The surface covered by this nanobody, on an anti-anti-sigma factor from Actinomycetes, consisted of an exposed β-strand, the helical patch beside it and the start of the chain.

Target sequence: MLQSGGGAGLTLLTTVRDDALVLVTAAGEIDAASVGDFRLVLAQACGVGDKLVVDLSRVRFLSCAGLRALEEASRERPALSVVATGRLVLRAFDVSGVGDAVDVRPRLTEACAFARA

Starting nanobody: EVQVVESGGGLVQPGGSLRLSCAASGFSSGVKIVAFGWYRQAPGNQHERVAIISSSGSTDYPDSVKGRFTISRDNAKNTGYLQMNSLKSEDTAVYYCATYLRAYGEDAVVYWGQGTQVTVSS

Predicted starting complex, target first:
């Protein structure tokens, strides 16, 4: 069984790079059916290390609950950075105001640099 | 696919002991388990790492469990263990095993088990 995020709706993968950076990569939709898995994976990742990047570049939809999960994780890990490129996802950050509390970058290299700083 | 299965949780009285097991399977011979970690989460609390053991055998524990918990691994069985002694009520939590798997030349991928409940109550 994959690490949280069942079936074709949401796929989640957690990796640890050599410098102890924890990367959570998500693909699909973060909605009412999948957000529980997303929250669990974020909480687990926060337990793994202090440097956390969440890559949402392949996420097509991000619910209010998903934004709240990211905000909660950022309080746990203040250096958390998010990769987001999709227009709907970026608008979700903007409309919710969560983009004011959570670092959001268009490229993985930039998000990793933020988390490491 | 990769599977991580915990076992050994249960109800125990304060001062008692439990041994948790974490079996990893479903990966090719070119993939190695570079670490086993045990994490716990009680309601209302954040995930806390309680033990980690590297492939070299190096271990680390937070002060809250040091001296009471011992992590070990059996590489032939792809299995990690957590011996928990002198259990206290504050040890009550769901315990999760994390396995850190690395193919040659790649970053480690973390796979989590389903969790096993440990309840310390008189």
């Amino acid at each position: 069984m994959l690490q949280s995020g069942g079936g074709a709706g949401l796929t989640l993968l957690t990796t640890v790079r050599d410098d102890a950076l924890v990367l959570v990569t998500a693909a699909g939709e973060i909605d009412a059916a999948s957000v529980g898995d997303f929250r669990l994976v974020l909480a687990q990742a926060c337990g793994v290390g202090d440097k956390l990047v969440v890559d949402l570049s392949r996420v097509r939809f991000l619910s209010c609950a998903g934004l709240r999960a990211l905000e909660e994780a950022s309080r746990e890990r203040p250096a958390l950075s998010v990769v987001a490129t999709g227009r709907l996802v970026l608008r979700a950050f903007d409309v919710s105001g969560v983009g004011d509390a959570v670092d959001v970058r268009p490229r993985l290299t930039e998000a990793c640099a933020f988390a490491r700083a | 696919e990769v599977q991580v299965v915990e076992s050994g949780g249960g109800l125990v009285q304060p001062g008692g002991s439990l041994r948790l097991s974490c079996a990893a399977s479903g990966f090719s011979s070119g993939v190695k388990i570079v670490a086993f970690g045990w994490y716990r989460q009680a309601p209302g609390n954040q995930h806390e790492r309680v033990a980690i053991i590297s492939s070299s055998g190096s271990t680390d524990y937070p002060d809250s469990v040091k001296g009471r918990f011992t992590i070990s691994r059996d590489n032939a069985k792809n299995t990690g263990y957590l011996q928990m002694n002198s259990l206290k009520s504050e040890d009550t939590a769901v315990y999760y095993c994390a396995t850190y798997l690395r193919a040659y030349g790649e970053d480690a991928v973390v796979y989590w088990g389903q969790g096993t409940q440990v309840t310390v109550s008189s």

All structures and binding effects were computed, and none was measured. Numbering runs sequentially along each chain, without an antibody scheme.

At the outset, the binder's CDR3 lay along the strand, with Ala108 and Val110 forming main-chain hydrogen bonds to target Val16 and Thr14, respectively. Binder Tyr100 rested on target Val16 and Val48, and binder Asp107 paired with target Arg17. Framework residues Tyr39, Gln46, His47 and Trp112 covered the helical patch. Each step made substitutions in the parent, the best design up to that point.

In step 1, p.Tyr100Arg + p.Val110Asp produced far weaker predicted binding. In the parent, these CDR3 side chains had lain against target Val16, Val48 and Thr14. The variant could not be placed reliably, so its contacts were unknown, but burying charges against this largely nonpolar patch was probably costly.

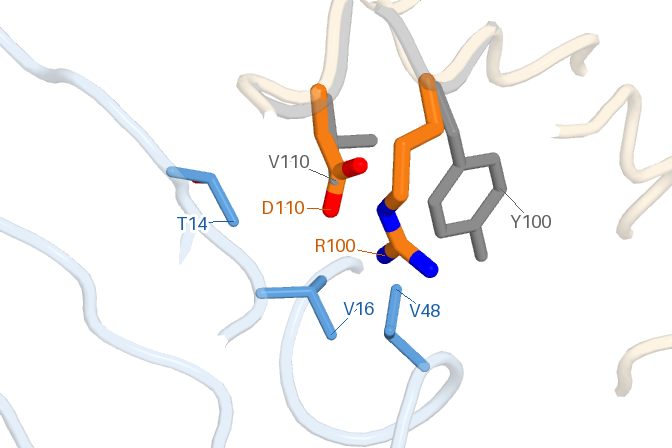
p.Tyr100Arg + p.Val110Asp overlaid on the parent's pose, with old side chains gray, new ones orange and target Thr14, Val16 and Val48 blue. The close-ups each come from a single predicted structure, whose polar contacts are dashed; the discussion ignores those that don't recur across predictions.

In step 2, predicted engagement of the target by the p.Tyr100Thr + p.Val110Ser variant waned sharply. Again no dependable binding geometry emerged. These replacements were small, polar and uncharged, which suggested that removing hydrophobic bulk from over target Thr14, Val16 and Val48 was damaging even without added charge.

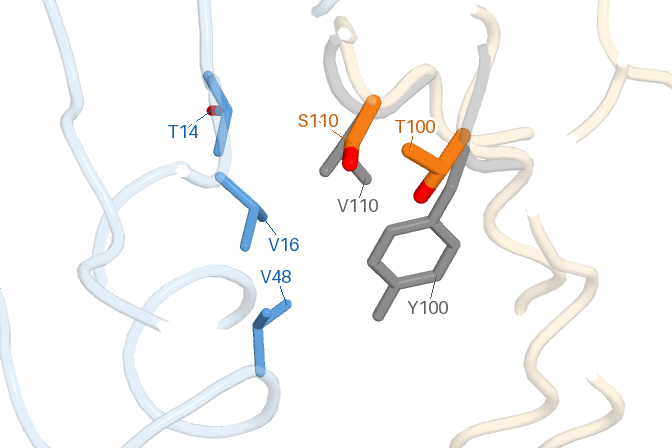
p.Tyr100Thr + p.Val110Ser overlaid on the parent's pose, near target Thr14, Val16 and Val48.

Predicted affinity for p.Tyr100Leu + p.Tyr111Asn, in step 3, was compromised. Leu100 still reached target Val16 but no longer Val48, and Asn111 gave up the tyrosine's glancing contact with target Gln3. Leucine apparently supplied only part of the ring's nonpolar surface, although either substitution could have caused the loss.

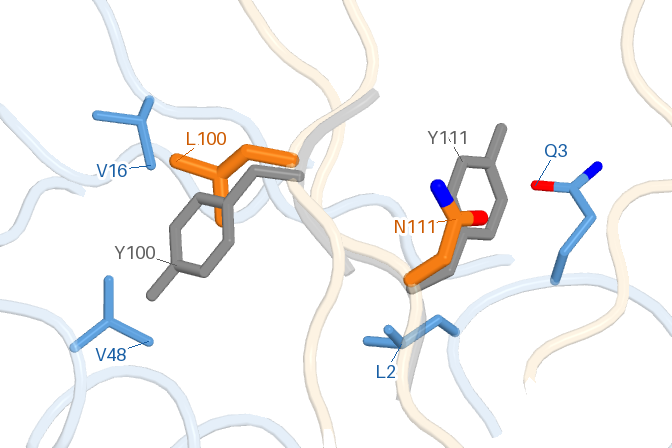
p.Tyr100Leu + p.Tyr111Asn with target Leu2, Gln3, Val16 and Val48.

Against the parent, p.Asp107Thr + p.Val109Leu in step 4 was predicted to make a much poorer binder. Asp107 had formed a salt bridge with target Arg17, and Val109 had sat against target Leu13 and Thr15. No trustworthy pose was obtained. Losing the charge and losing valine's strand-favoring β-branch were both plausible causes.

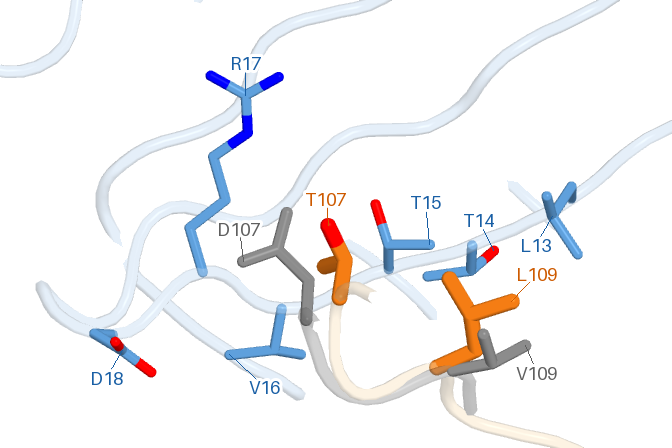
p.Asp107Thr + p.Val109Leu overlaid on the parent's pose, along target Leu13 to Asp18.

In step 5, p.Tyr104Pro + p.Ala108Pro produced tighter predicted binding, and the variant became the parent. Position 104 made no lasting target contact before or after. Pro108 kept alanine's main-chain hydrogen bond with target Val16, which proline can accept through its carbonyl, and binder Trp112 gained contact with target Thr14. Because proline restricts the backbone, one or both substitutions may have held CDR3 nearer its bound shape.

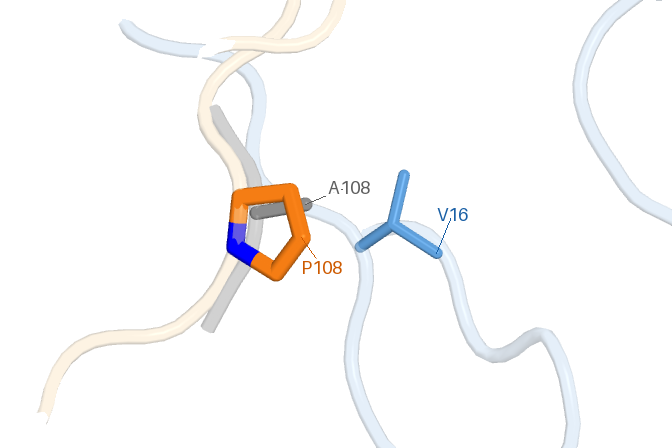
p.Ala108Pro beside target Val16.

In step 6, modelled engagement by the p.Val34Thr + p.Val110Ile variant persisted about unchanged, so the parent was kept. Ile110 preserved the hydrogen bond and packing with target Thr14 and extended to Val16 and Val48, while position 34 in CDR1 stayed off the target. Binder Trp112 lost contact with target Thr14, however, and binder Asp107 came near the like-charged target Asp18. These shifts, or Thr34 itself, may have offset the added packing.

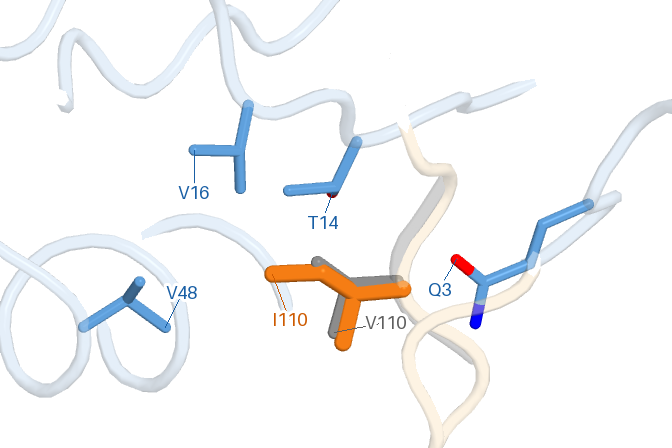
p.Val110Ile with target Gln3, Thr14, Val16 and Val48.

Predicted affinity for p.Ser54Lys + p.Val110Ile, in step 7, was improved, and both substitutions were carried forward. Isoleucine again added target Val16 and Val48 to valine's contact with Thr14, and binder Trp112 again left Thr14. Position 54 in CDR2 had no stable contact in either form. Fuller hydrophobic packing was a likely contributor, but the contrast with step 6 suggested that the accompanying substitution mattered too.

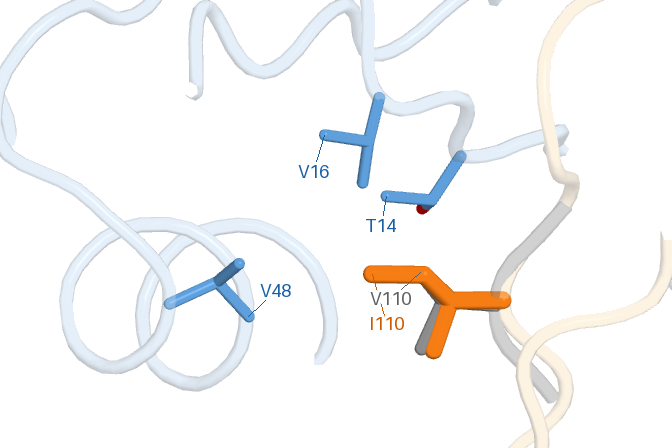
p.Val110Ile with target Thr14, Val16 and Val48.

In step 8, p.Ser56Asp + p.Arg102Lys was predicted to make a better binder, which became the new parent. Neither position 56 in CDR2 nor position 102 in CDR3 touched the target consistently, before or after. Binder Trp112 recovered a backbone hydrogen bond to target Gln3 seen in the starting design, but contacts at the substituted sites did not explain the gain.

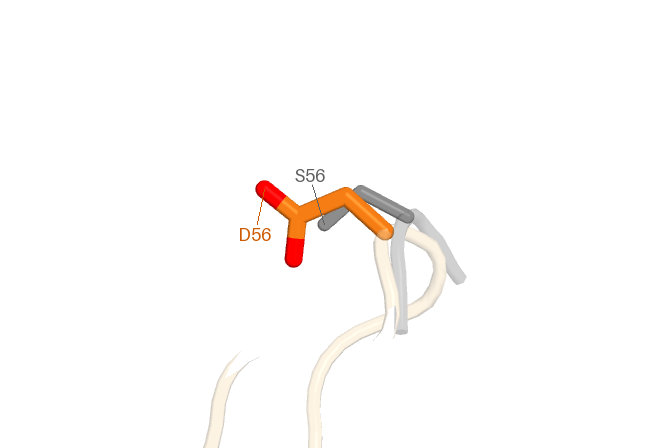
p.Ser56Asp, with no target residue near enough to be drawn.

In step 9, p.Val31Ala + p.Ile110Val produced weaker predicted binding. Position 31 in CDR1 stayed clear of the interface. Val110 held on to target Thr14 but fell short of Val16 and Val48, consistent with isoleucine's extra carbon filling useful space.

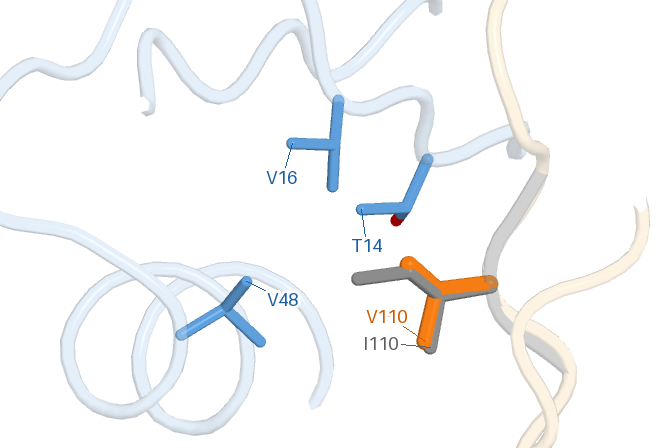
p.Ile110Val with target Thr14, Val16 and Val48.

In step 10, computed engagement by the p.Pro104Tyr + p.Ile110Val variant waned. Valine again lost target Val16 and Val48, and binder Trp112 lost its hydrogen bond to target Gln3. Tyr104, like the proline, made no persistent contact, and any effect it had on the loop could not be separated from that of the valine.

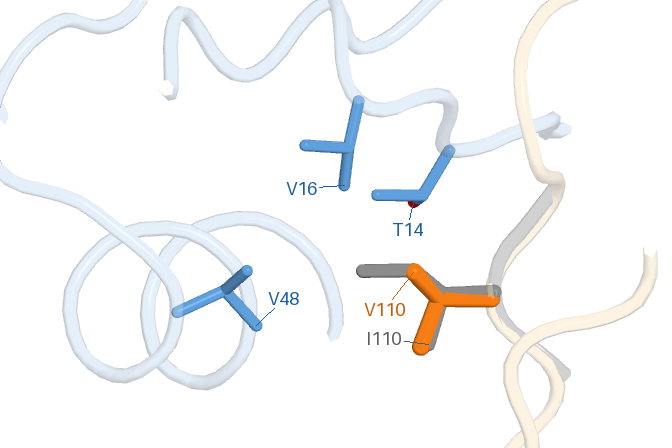
p.Ile110Val beside target Thr14, Val16 and Val48.

Predicted affinity for p.Tyr100Gly + p.Pro108Ala, in step 11, was severely compromised. Glycine removed the ring that had leaned on target Val16, whereas Ala108 kept the main-chain bond to that residue. Binder Ile110 also lost target Val48, and the bond from binder Trp112 to target Gln3 disappeared. Tyr100 may therefore have supported its neighbors as well, though both substitutions could also have loosened CDR3.

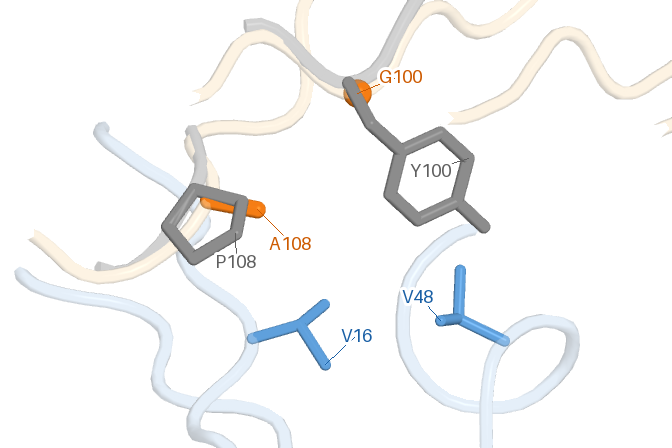
p.Tyr100Gly + p.Pro108Ala with target Val16 and Val48.

Against the parent, p.Lys32Arg + p.Ile110Val in step 12 was predicted to make a poorer binder. The conservative CDR1 change lay outside the interface, and Val110 once more retained only target Thr14. Valine had now lost ground alongside three different partners, which pointed to the missing contact with target Val16 and Val48 as the shared cause.

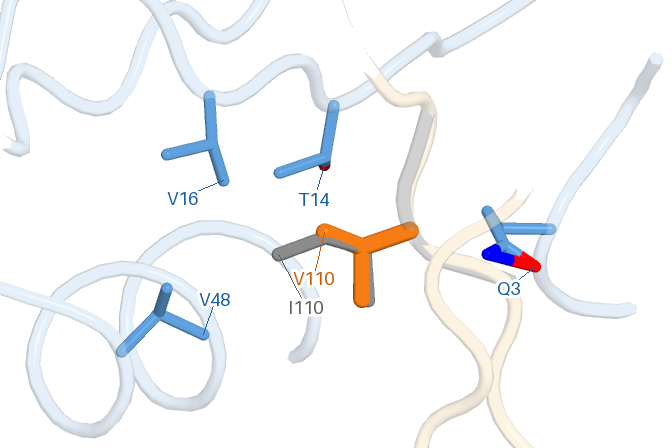
p.Ile110Val with target Gln3, Thr14, Val16 and Val48.

In step 13, p.Pro108Gly + p.Ile110Tyr produced far weaker predicted binding. The main-chain bonds to the strand survived, and Tyr110 touched target Thr14, Val16 and Val48 as isoleucine had, so the contacts did not account for the drop. Glycine may have made the loop too flexible, or the aromatic ring may have fitted the site poorly.

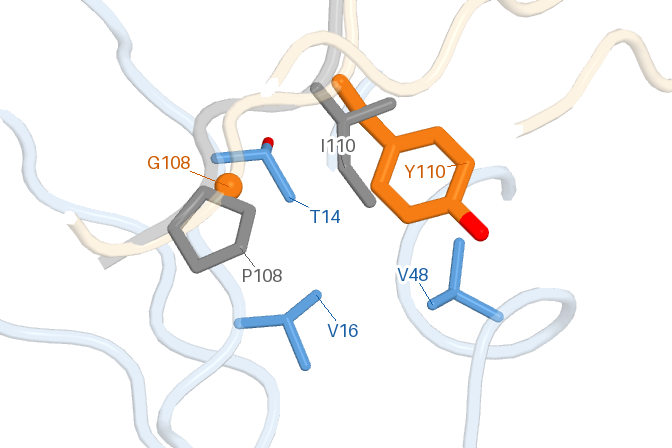
p.Pro108Gly + p.Ile110Tyr with target Thr14, Val16 and Val48.

In step 14, modelled engagement by the p.Val109Thr + p.Ile110Leu variant waned. Thr109 added target Thr15 to valine's contact with Leu13, and Leu110 kept all of isoleucine's partners. With no contact lost, shape was a possible explanation: leucine branches farther from the backbone than isoleucine and favors an extended strand less.

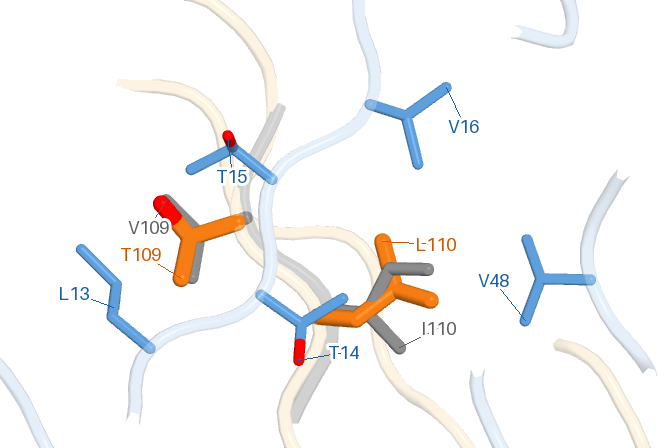
p.Val109Thr + p.Ile110Leu with target Leu13 to Val16 and Val48.

Predicted affinity for p.Val109Thr + p.Tyr111Phe, in step 15, was essentially unaltered, and the parent stayed. Thr109 again met target Leu13 and Thr15. Tyr111 had rested on target Gln3, whereas Phe111 only grazed Met1 and Gln3, and binder Trp112 lost its hydrogen bond there. Threonine, β-branched like valine, thus seemed tolerable at 109, making Leu110 the likelier liability in step 14.

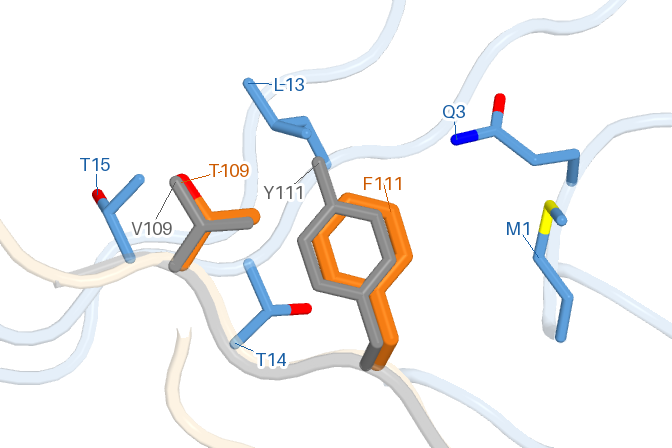
p.Val109Thr + p.Tyr111Phe with target Met1, Gln3 and Leu13 to Thr15.

In step 16, p.Val31Thr + p.Ile110Leu was predicted to leave the nanobody a poorer binder. Position 31 remained off the target, Leu110 still reached target Thr14, Val16 and Val48, and binder Trp112 lost its bond to target Gln3. That bond had gone without evident cost in step 15, so leucine's shape was again the more plausible cause.

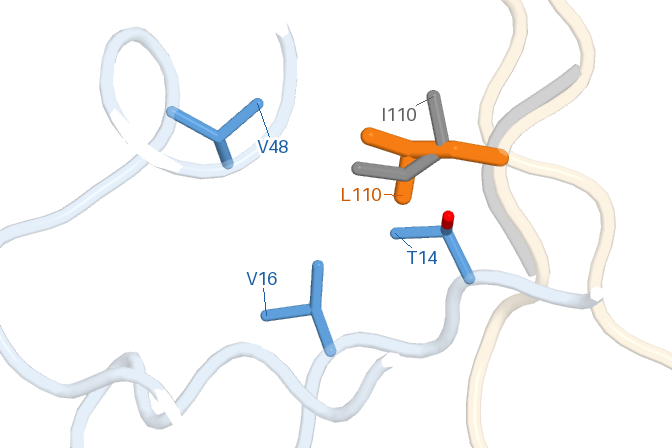
p.Ile110Leu with target Thr14, Val16 and Val48.

In step 17, p.Asp107Met + p.Ile110Leu produced much weaker predicted binding. Met107 still lay against target Arg17 but could not form the salt bridge. Leu110 kept isoleucine's contacts, and binder Trp112 again lost its hydrogen bond. The drop exceeded those of the other Leu110 variants, suggesting that aspartate's attraction to target Arg17 outweighed its repulsion from target Asp18.

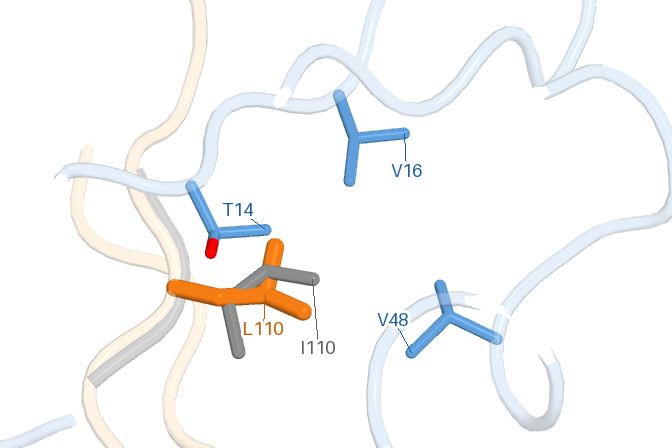
p.Ile110Leu beside target Thr14, Val16 and Val48.

In step 18, computed engagement by the p.Tyr100Leu + p.Tyr111Arg variant waned. Leu100 and Arg111 maintained the tyrosines' contacts with target Val16 and Gln3, respectively, while binder Trp112 lost its bond to Gln3. As in step 3, leucine may have been an incomplete replacement for the ring, but position 111 had changed on both occasions.

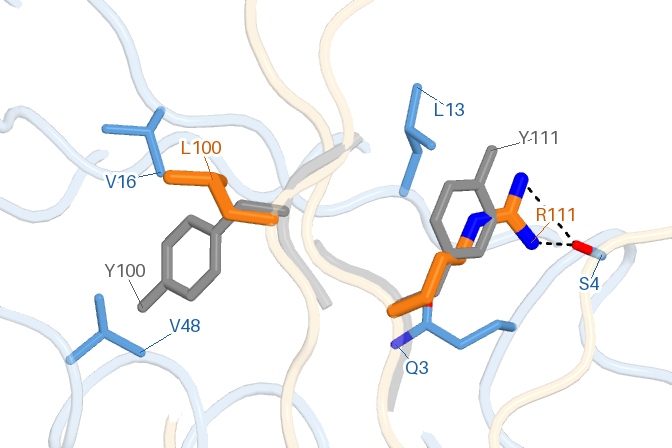
p.Tyr100Leu + p.Tyr111Arg with target Gln3, Ser4, Leu13, Val16 and Val48.

Predicted affinity for p.Ile110Met + p.Tyr111Trp, in step 19, was heavily compromised. Met110 kept its interactions with target Thr14 and gained a backbone hydrogen bond to Gln3, but left Val16 and Val48. Trp111 spread beyond target Gln3 onto Met1 and Leu2. The nanobody shifted, separating its Tyr39 from target Gly47 and Val48 and its Gln46 from target Glu76. New contacts at the target's N-terminus apparently could not make up for those lost on the strand and helical patch.

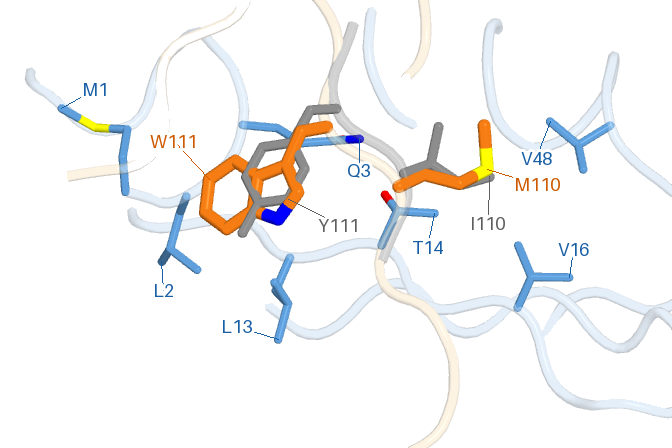
p.Ile110Met + p.Tyr111Trp with target Met1 to Gln3, Leu13, Thr14, Val16 and Val48.

The best design overall came from step 8 and carried p.Ser54Lys + p.Ser56Asp + p.Arg102Lys + p.Tyr104Pro + p.Ala108Pro + p.Val110Ile. Its interface was modelled with confidence, and it was predicted to bind far better than the starting nanobody.

Final nanobody: EVQVVESGGGLVQPGGSLRLSCAASGFSSGVKIVAFGWYRQAPGNQHERVAIIKSDGSTDYPDSVKGRFTISRDNAKNTGYLQMNSLKSEDTAVYYCATYLKAPGEDPVIYWGQGTQVTVSS

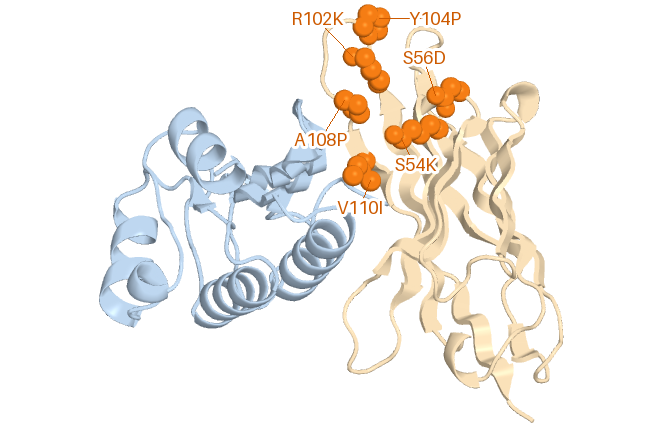
The whole final complex, with the target pale blue, the binder pale orange and side chains that differ from the start as orange spheres.

The predictions favored a CDR3 that paired with the target strand through the backbone of binder positions 108 and 110 and covered the neighboring nonpolar patch. Isoleucine suited 110 best, combining a β-branch with enough reach for target Val16 and Val48. Tyrosine was favored at 100, over target Val16, and aspartate at 107, opposite target Arg17. Prolines at 104 and 108 were favored as a pair, while threonine at 109 and phenylalanine at 111 were tolerated together. Binder Tyr39, Gln46, His47 and Trp112 held the helical patch and were never varied.

The predictions disfavored charged or small polar residues at 100 and 110, glycine at 100 or 108, loss of the acid at 107, and side chains at 110 that were shorter, bulkier or differently branched than isoleucine. Because every step changed two residues, these preferences were inferences, firmest where they recurred with different partners, as at position 110.